The target is a DeoR/GlpR family transcriptional regulator from Gammaproteobacteria.

Target sequence: MKQTTRHQEIVNLVQKNGYVSTESLVEHFNVSPQTIRRDLNELADENKIRRHHGGATTQQSSVNSSYHDRKSRQSDVKDAIAQALVKYIPDGATLFIDIGTTPEYIAKELVKNHKGLRIVTNNINVASILMTNDDFKVILAGGEVRNRDGGIVGEATLDFIKQFRLDFGIIGISGIDYDGSLLDFDYHEVRVKQAIIENSRSVFLAVDHTKFGRNAMVNLGNISELDMLITDLTPPNEIVSILKEHNIPLEVINNQTTEQAD

Starting minibinder sequence: SKFRFTQQDLIDNTEYYLLLVDDVARLYKNQMTDDEWKQLQQFDANFSEILAALEASADDLEAKYDVLGVNAIGLWDYIDRVAARVAAEQ

Folding the sequences together gives this model.
């Protein structure tokens, strides 16, 4: 079968089924897995399909879907975390605000009632939100913008962040291990977060409970380096113990201020 | 020192690296050499194979982690080299 005919059939199968695996295409066309992966890469390069976990899909950008999924996931929880966190930010403060959907919810809360904030961010979505308050001064760290989430990373971004020393650094993370390790997927994001931590007078970590016990390959540091952890549910005992040992304040949303029976 | 990654942790990490491969392809598509493009396609193939192995079985997670780690470090180094070369040629 000619490659052009196979390509057209692949596109048709993806459109009909929504998703096709590499294995199913190998069986369908009776060709090598290498041939199918090459076909899928070439078709994705032409924007005719989208590569997805061991196959292909016609979903509108899977990158945008992943970001939009995270943006809407646990939105009530992220809104509550944001509402609690912003109470610790005085008017006129200077802040770093990180990449991530939880930092974006925090920006939405800040714009409502705060005055005179000055923000440095490597998140284009945060800058877009905060610029709607004309009493704020918003500095966007330069660099290449990632289409999938609006994040900005790289050496130029890192060098830019290092020029500032600000009152607060508001960060998110992908995982917190039981030994208190702060973990993320992306080495280049971790480099920028480390610079934010090093150049903030106080560092606030905002996470929902799904991050506890979640592992990732890049070590940012430890929760003992924080000035506050804000979350929706009480963390595992191991994490609570580390926070207590290092006198790191823990804010738990929906902690039911009317004492829960344990 | 202690291996603490679950099967799902490794799947999540591998999926992220496939997204990162796509980011690099999009960002530098018209500026990559043929060799750089082939190297990126090799990373895509490697992470896809790791993901398929992870989705098929929870066996040998530490060995799969080791392979994933080698490829992740390689991809990060590759990204830095491509970015530096493109910047130098601008």
């Amino acid at each position: 079968m000619k490659q052009t005919t196979r390509h057209q059939e692949i596109v048709n199968l993806v459109q009909k089924n929504g998703y096709v695996s590499t294995e199913s295409l190998v069986e369908h066309f009776n060709v090598s897995p290498q041939t199918i992966r090459r076909d899928l890469n070439e078709l994705a390069d032409e924007n005719k399909i989208r590569r997805h976990h061991g196959g292909a899909t016609t979903q509108q950008s899977s990158v945008n879907s992943s970001y939009h999924d995270r943006k809407s996931r646990q939105s009530d929880v992220k809104d509550a975390i944001a509402q609690a966190l912003v109470k610790y930010i005085p008017d006129g403060a200077t802040l770093f605000i990180d990449i991530g959907t939880t930092p974006e919810y925090i920006a939405k809360e800040l714009v409502k009632n705060h005055k005179g904030l000055r923000i440095v961010t490597n998140n284009i979505n945060v800058a877009s939100i905060l610029m709607t308050n004309d009493d704020f001064k918003v500095i966007l760290a330069g660099g290449e913008v990632r289409n999938r989430d609006g994040g900005i990373v790289g050496e130029a971004t890192l060098d830019f962040i290092k020029q500032f020393r600000l009152d607060f650094g508001i960060i998110g993370i992908s995982g917190i291990d039981y030994d208190g390790s702060l973990l993320d997927f992306d080495y280049h994001e971790v480099r920028v977060k480390q610079a934010i931590i090093e150049n903030s007078r106080s560092v606030f970590l905002a996470v929902d409970h799904t991050k506890f016990g979640r592992n990732a390959m890049v070590n940012l540091g430890n929760i003992s380096e924080l000035d506050m952890l804000i979350t929706d549910l009480t963390p595992p005992n191991e994490i609570v113990s580390i926070l207590k040992e290092h006198n790191i304040p823990l804010e738990v949303i929906n902690n039911q201020t009317t004492e829960q029976a344990d | 020192s202690k291996f603490r990654f679950t099967q799902q942790d490794l799947i999540d990490n591998t999926e992220y690296y496939l997204l990162l491969v796509d980011d690099v392809a999009r960002l530098y598509k018209n500026q990559m050499t043929d060799d750089e493009w082939k190297q990126l396609q090799q990373f895509d193939a490697n992470f896809s194979e790791i993901l398929a192995a992870l989705e098929a079985s929870a066996d040998d997670l530490e060995a799969k982690y080791d392979v994933l780690g080698v490829n992740a470090i390689g991809l990060w180094d590759y990204i830095d080299r491509v970015a530096a070369r493109v910047a130098a040629e601008q």

All structures and binding changes here are computed by a model, not measured.

## Trial 1: Position 26

Arg26Glu is predicted to strengthen binding. Arg26, on binder helix 1, lies against target Asn147, which the glutamate only grazes. The binder shifts, its Tyr16 gaining a hydrogen bond to target Glu189 while its Asp22 loses a salt bridge to target Arg50. Target Arg146 and Arg148 flank Asn147, so a negative charge may suit this loop better. Glu26 joins the running best.

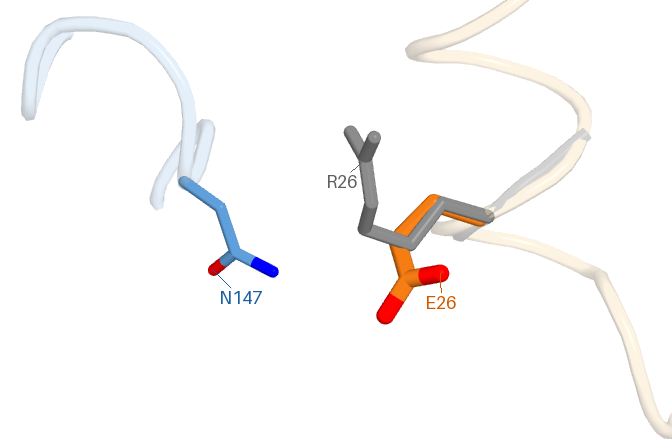
Arg26Glu beside target Asn147, with the old side chain gray, the new one orange and target residues blue. Throughout, dashed lines are the polar contacts of just the one model drawn; only those that persist from model to model count as bonds in the text.

## Trial 2: Position 26 again

Glu26Tyr is computed to be unfavorable. Tyrosine restores packing against target Asn147, but the binder moves and its Tyr17 loses contact with target Met217. Arginine and tyrosine both touch Asn147 more than glutamate does, yet fare worse, suggesting that charge matters more here than packing. Glu26 stays.

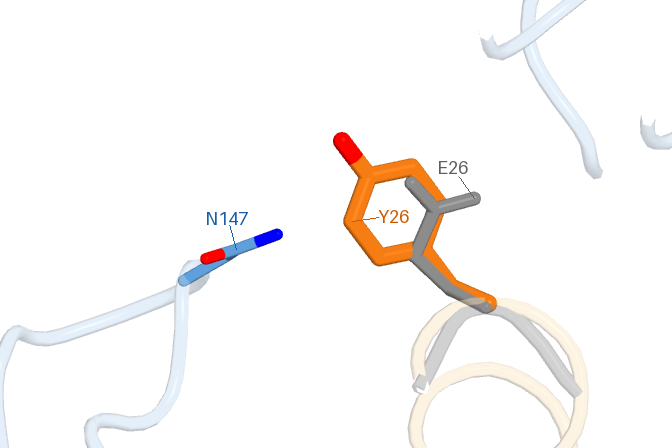
Glu26Tyr beside target Asn147.

## Trial 3: Position 76

Trp76Tyr is expected to reduce affinity sharply. On binder helix 3, Trp76 rests against target Tyr187, His188 and Val218, whereas the variant cannot be placed reliably on the target. In this design the smaller ring may leave helix 3 with too little nonpolar contact. The running best keeps Trp76.

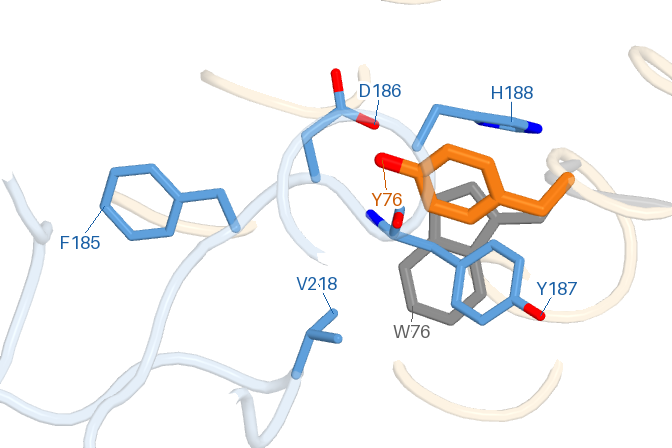
Trp76Tyr with target Tyr187, His188 and Val218.

## Trial 4: Position 15

Glu15Lys is predicted to weaken binding greatly and is discarded. Glu15, on binder helix 1, has no persistent target partner, and the variant has no dependable bound arrangement, so contacts do not explain the loss. The charge reversal may be poorly tolerated near an arginine-rich surface.

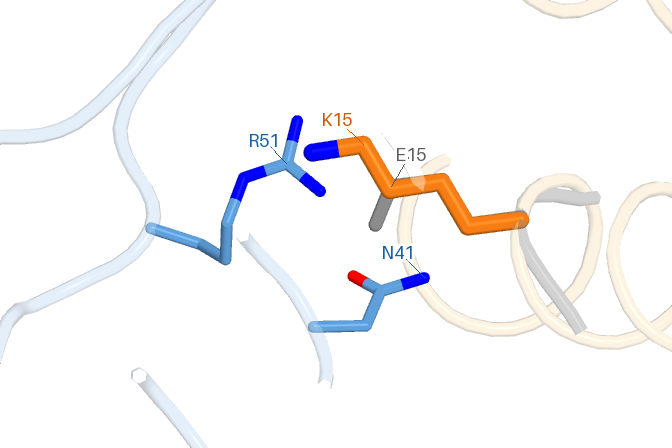
Glu15Lys with target Asn41 and Arg51.

## Trial 5: Position 7

Gln7Arg leaves predicted binding essentially unchanged. Neither side chain at this helix 1 position engages the target consistently. Contacts appear elsewhere, including salt bridges from binder Glu26 to target Arg38 and from binder Asp44 to target Arg37, but bring no net benefit. Gln7 remains.

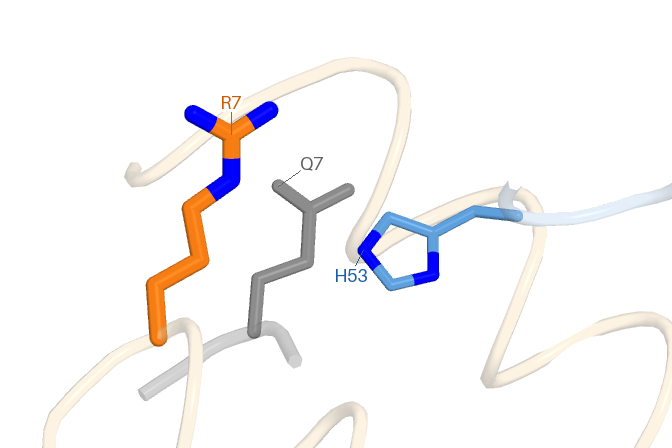
Gln7Arg with target His53.

## Trial 6: Position 16

Tyr16Met is expected to reduce affinity. Tyr16, on binder helix 1, hydrogen-bonds to target Arg146, Asp186 and Glu189 and nestles against Arg148, Phe185 and Asp186. Methionine keeps only the Phe185 contact, and the binder repositions. This partly charged site seems to need both the ring and the polar hydroxyl, so Tyr16 is retained.

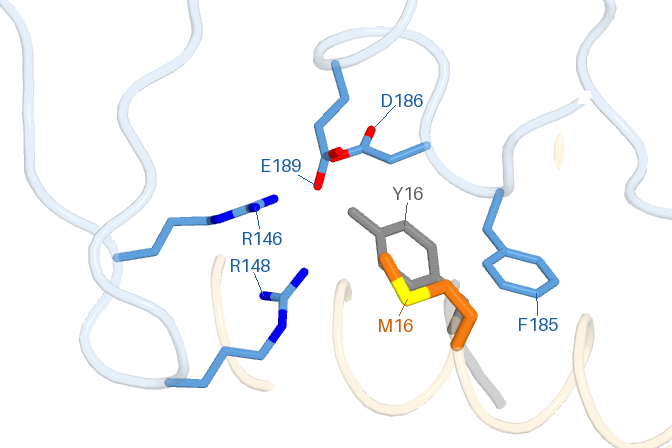
Tyr16Met among target Arg146, Arg148, Phe185, Asp186 and Glu189.

## Trial 7: Position 20

Leu20Arg is computed to be roughly neutral. Leu20, on binder helix 1, only brushes target Asp186. Arginine forms a salt bridge with that aspartate but also approaches target Arg146 and Arg148, so attraction and repulsion plausibly cancel. The mutation is not carried forward.

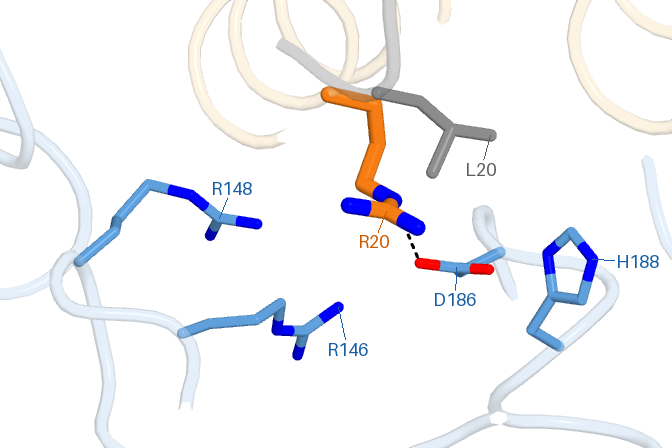
Leu20Arg with target Arg146, Arg148 and Asp186.

## Trial 8: Positions 9, 16, 23 and 48

Asp9Leu + Tyr16Trp + Asp23Pro + Ser48Val is computed to be strongly unfavorable. Beforehand, binder Asp9 contacts target Asn215, binder Tyr16 holds its polar network, and binder Asp23 pairs with target Arg148. Ser48, on binder helix 2, skims target Arg37. The variant yields no trustworthy complex. Proline may distort helix 1, and valuable polar groups disappear, but no single mutation can be blamed. None is kept.

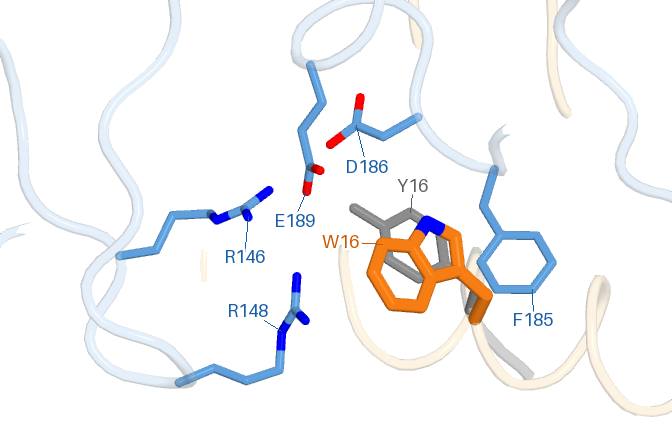
Tyr16Trp, one of the combined mutations, with target Arg146, Arg148, Phe185, Asp186 and Glu189.

## Trial 9: Position 18

With Leu18His, binding is predicted to weaken. Leu18, on binder helix 1, lightly touches target Arg37, while histidine finds no lasting partner. The binder shifts, bringing its Leu19 against target Val63. These small changes explain little, though histidine's lower helix propensity could contribute. Leu18 stays.

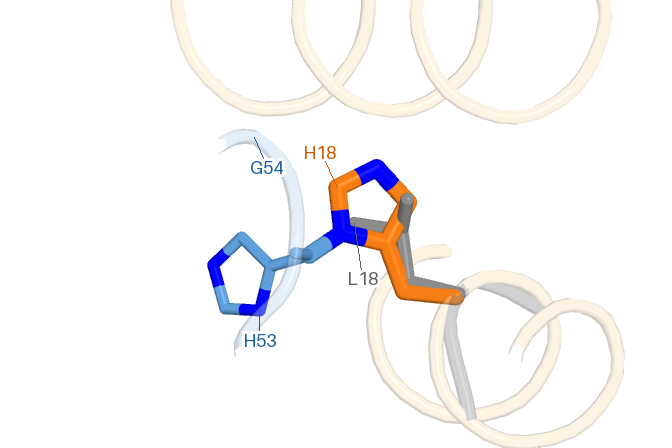
Leu18His with target His53 and Gly54.

## Trial 10: Position 22

Asp22Phe is expected to reduce affinity substantially. In the running best, Asp22 on helix 1 makes no stable target contact. Phenylalanine reaches target Gln60, and the binder settles differently, gaining some packing but losing hydrogen bonds from its Arg4, Tyr16 and Tyr17 to target Asn215, Glu189 and Phe185, respectively. The added packing appears a poor exchange, and Asp22 is kept.

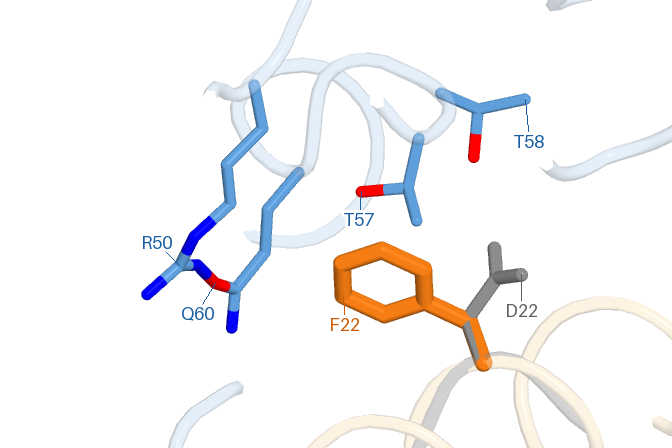
Asp22Phe with target Arg50, Thr57, Thr58 and Gln60.

## Trial 11: Position 65

Tyr65Ile makes little difference to expected affinity. Tyr65, on binder helix 3, leans on target Met217, which isoleucine scarcely reaches. Binder Glu26 gains packing against target Asn147, while binder Arg4 loses its salt bridge to target Asp177. The ring seems dispensable, but the running best is unchanged.

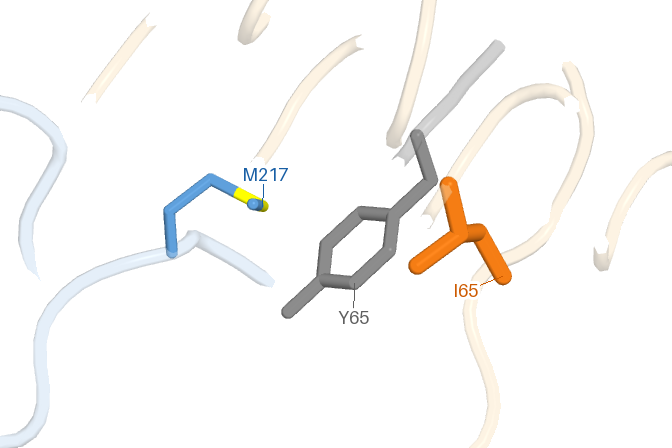
Tyr65Ile beside target Met217.

## Trial 12: Position 72

Ala72Phe is expected to enhance affinity. Ala72, on binder helix 3, has no regular contact with the target, whereas phenylalanine reaches target Met217 and Val218. Covering these nonpolar side chains probably supplies the gain. Elsewhere, binder Asp22 picks up target Arg37 and Asn41, while binder Leu19 and Trp76 lose contact with target Arg148 and Val218, respectively. Phe72 enters the running best.

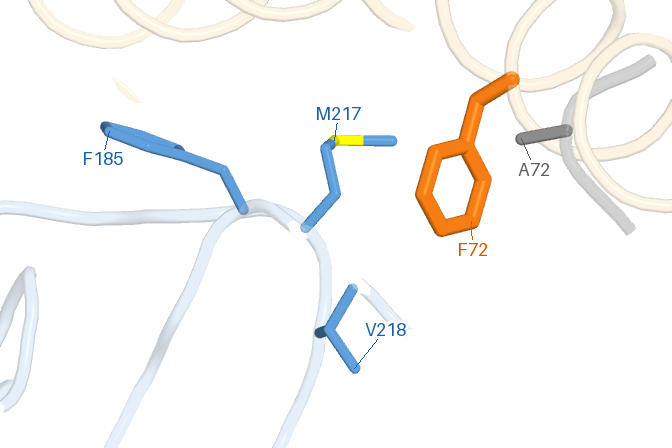
Ala72Phe with target Phe185, Met217 and Val218.

## Trial 13: Positions 20, 38, 41 and 76

Leu20Lys + Lys38Glu + Gln41Asp + Trp76Tyr is computed to be favorable, and all four are carried forward. Binder Lys20 forms a salt bridge to target Asp186 and a hydrogen bond to His188, despite lying near target Arg146. Binder Tyr76 preserves tryptophan's packing against target Asp186, Tyr187 and His188 and adds a hydrogen bond to Asp186.

On binder helix 2, position 38 remains without a partner, and position 41 loses a faint contact with target Gln34. As the binder shifts, its Glu26 hydrogen-bonds to target Asn147 and its Lys29 pairs with target Asp45, while its Asp22 and Asp44 release target Arg37.

No mutation can be credited alone. Trp76Tyr, so costly in trial 3, is tolerated in this setting, perhaps because binder Phe72 now covers target Val218.

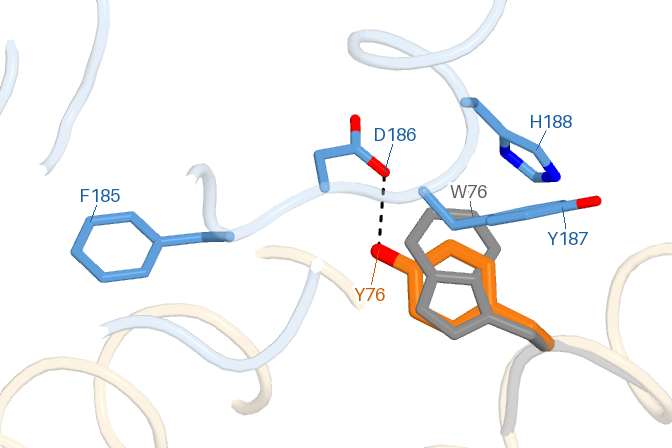
Trp76Tyr, one of the combined mutations, with target Asp186, Tyr187 and His188.

## Trial 14: Position 9

Asp9His is predicted to weaken binding severely. Asp9, early in binder helix 1, sits against target Asn215 and hydrogen-bonds to its backbone. With histidine, no convincing bound structure emerges. A compact hydrogen-bond acceptor may be needed here, which would also fit the result for the combination containing Asp9Leu. Asp9 stays.

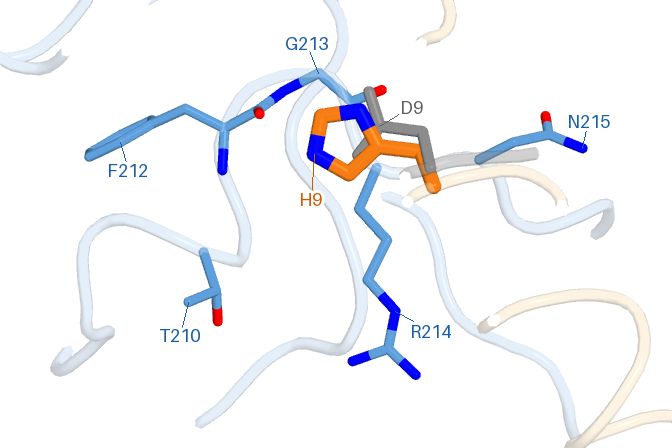
Asp9His with target Gly213, Arg214 and Asn215.

## What the predictions favor

The best design, from trial 13, carries Leu20Lys + Arg26Glu + Lys38Glu + Gln41Asp + Ala72Phe + Trp76Tyr. It has a confidently modelled interface and is predicted to bind far more strongly than the start.

Final sequence: SKFRFTQQDLIDNTEYYLLKVDDVAELYKNQMTDDEWEQLDQFDANFSEILAALEASADDLEAKYDVLGVNFIGLYDYIDRVAARVAAEQ

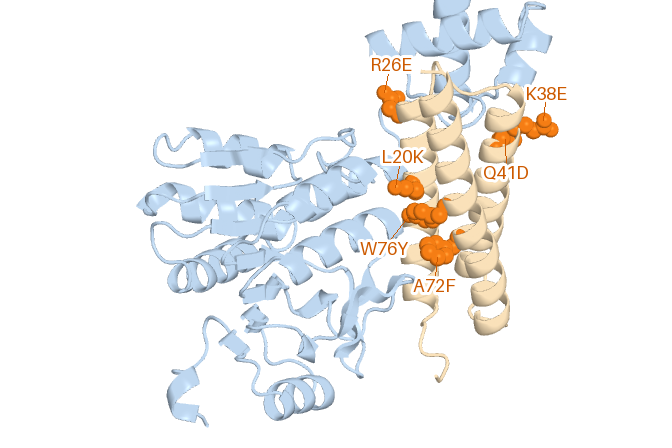
The final complex, with the target pale blue, the binder pale orange and side chains that differ from the start as orange spheres.

Binder helix 1 carries most of the polar interface. The predictions favor a small acceptor at position 9 for the backbone of target Asn215, tyrosine at 16 for the site around target Asp186, and glutamate at 26 near target Asn147. Binder Arg4, Asp12 and Asp23 meet opposite charges, and Asn13 and Tyr17 bond to the target backbone, although none of these is tested alone. A positive charge at 20 reaches target Asp186, but accompanies a predicted gain only as lysine alongside other mutations.

On helix 3, the predictions favor phenylalanine at 72 over target Met217 and Val218, and an aromatic residue at 76 against target Tyr187 and His188, with tyrosine accepted only in the later combination. They disfavor histidine at binder positions 9 or 18, lysine at 15, methionine at 16, and aromatic rings at 22 or 26 that add packing while displacing established contacts.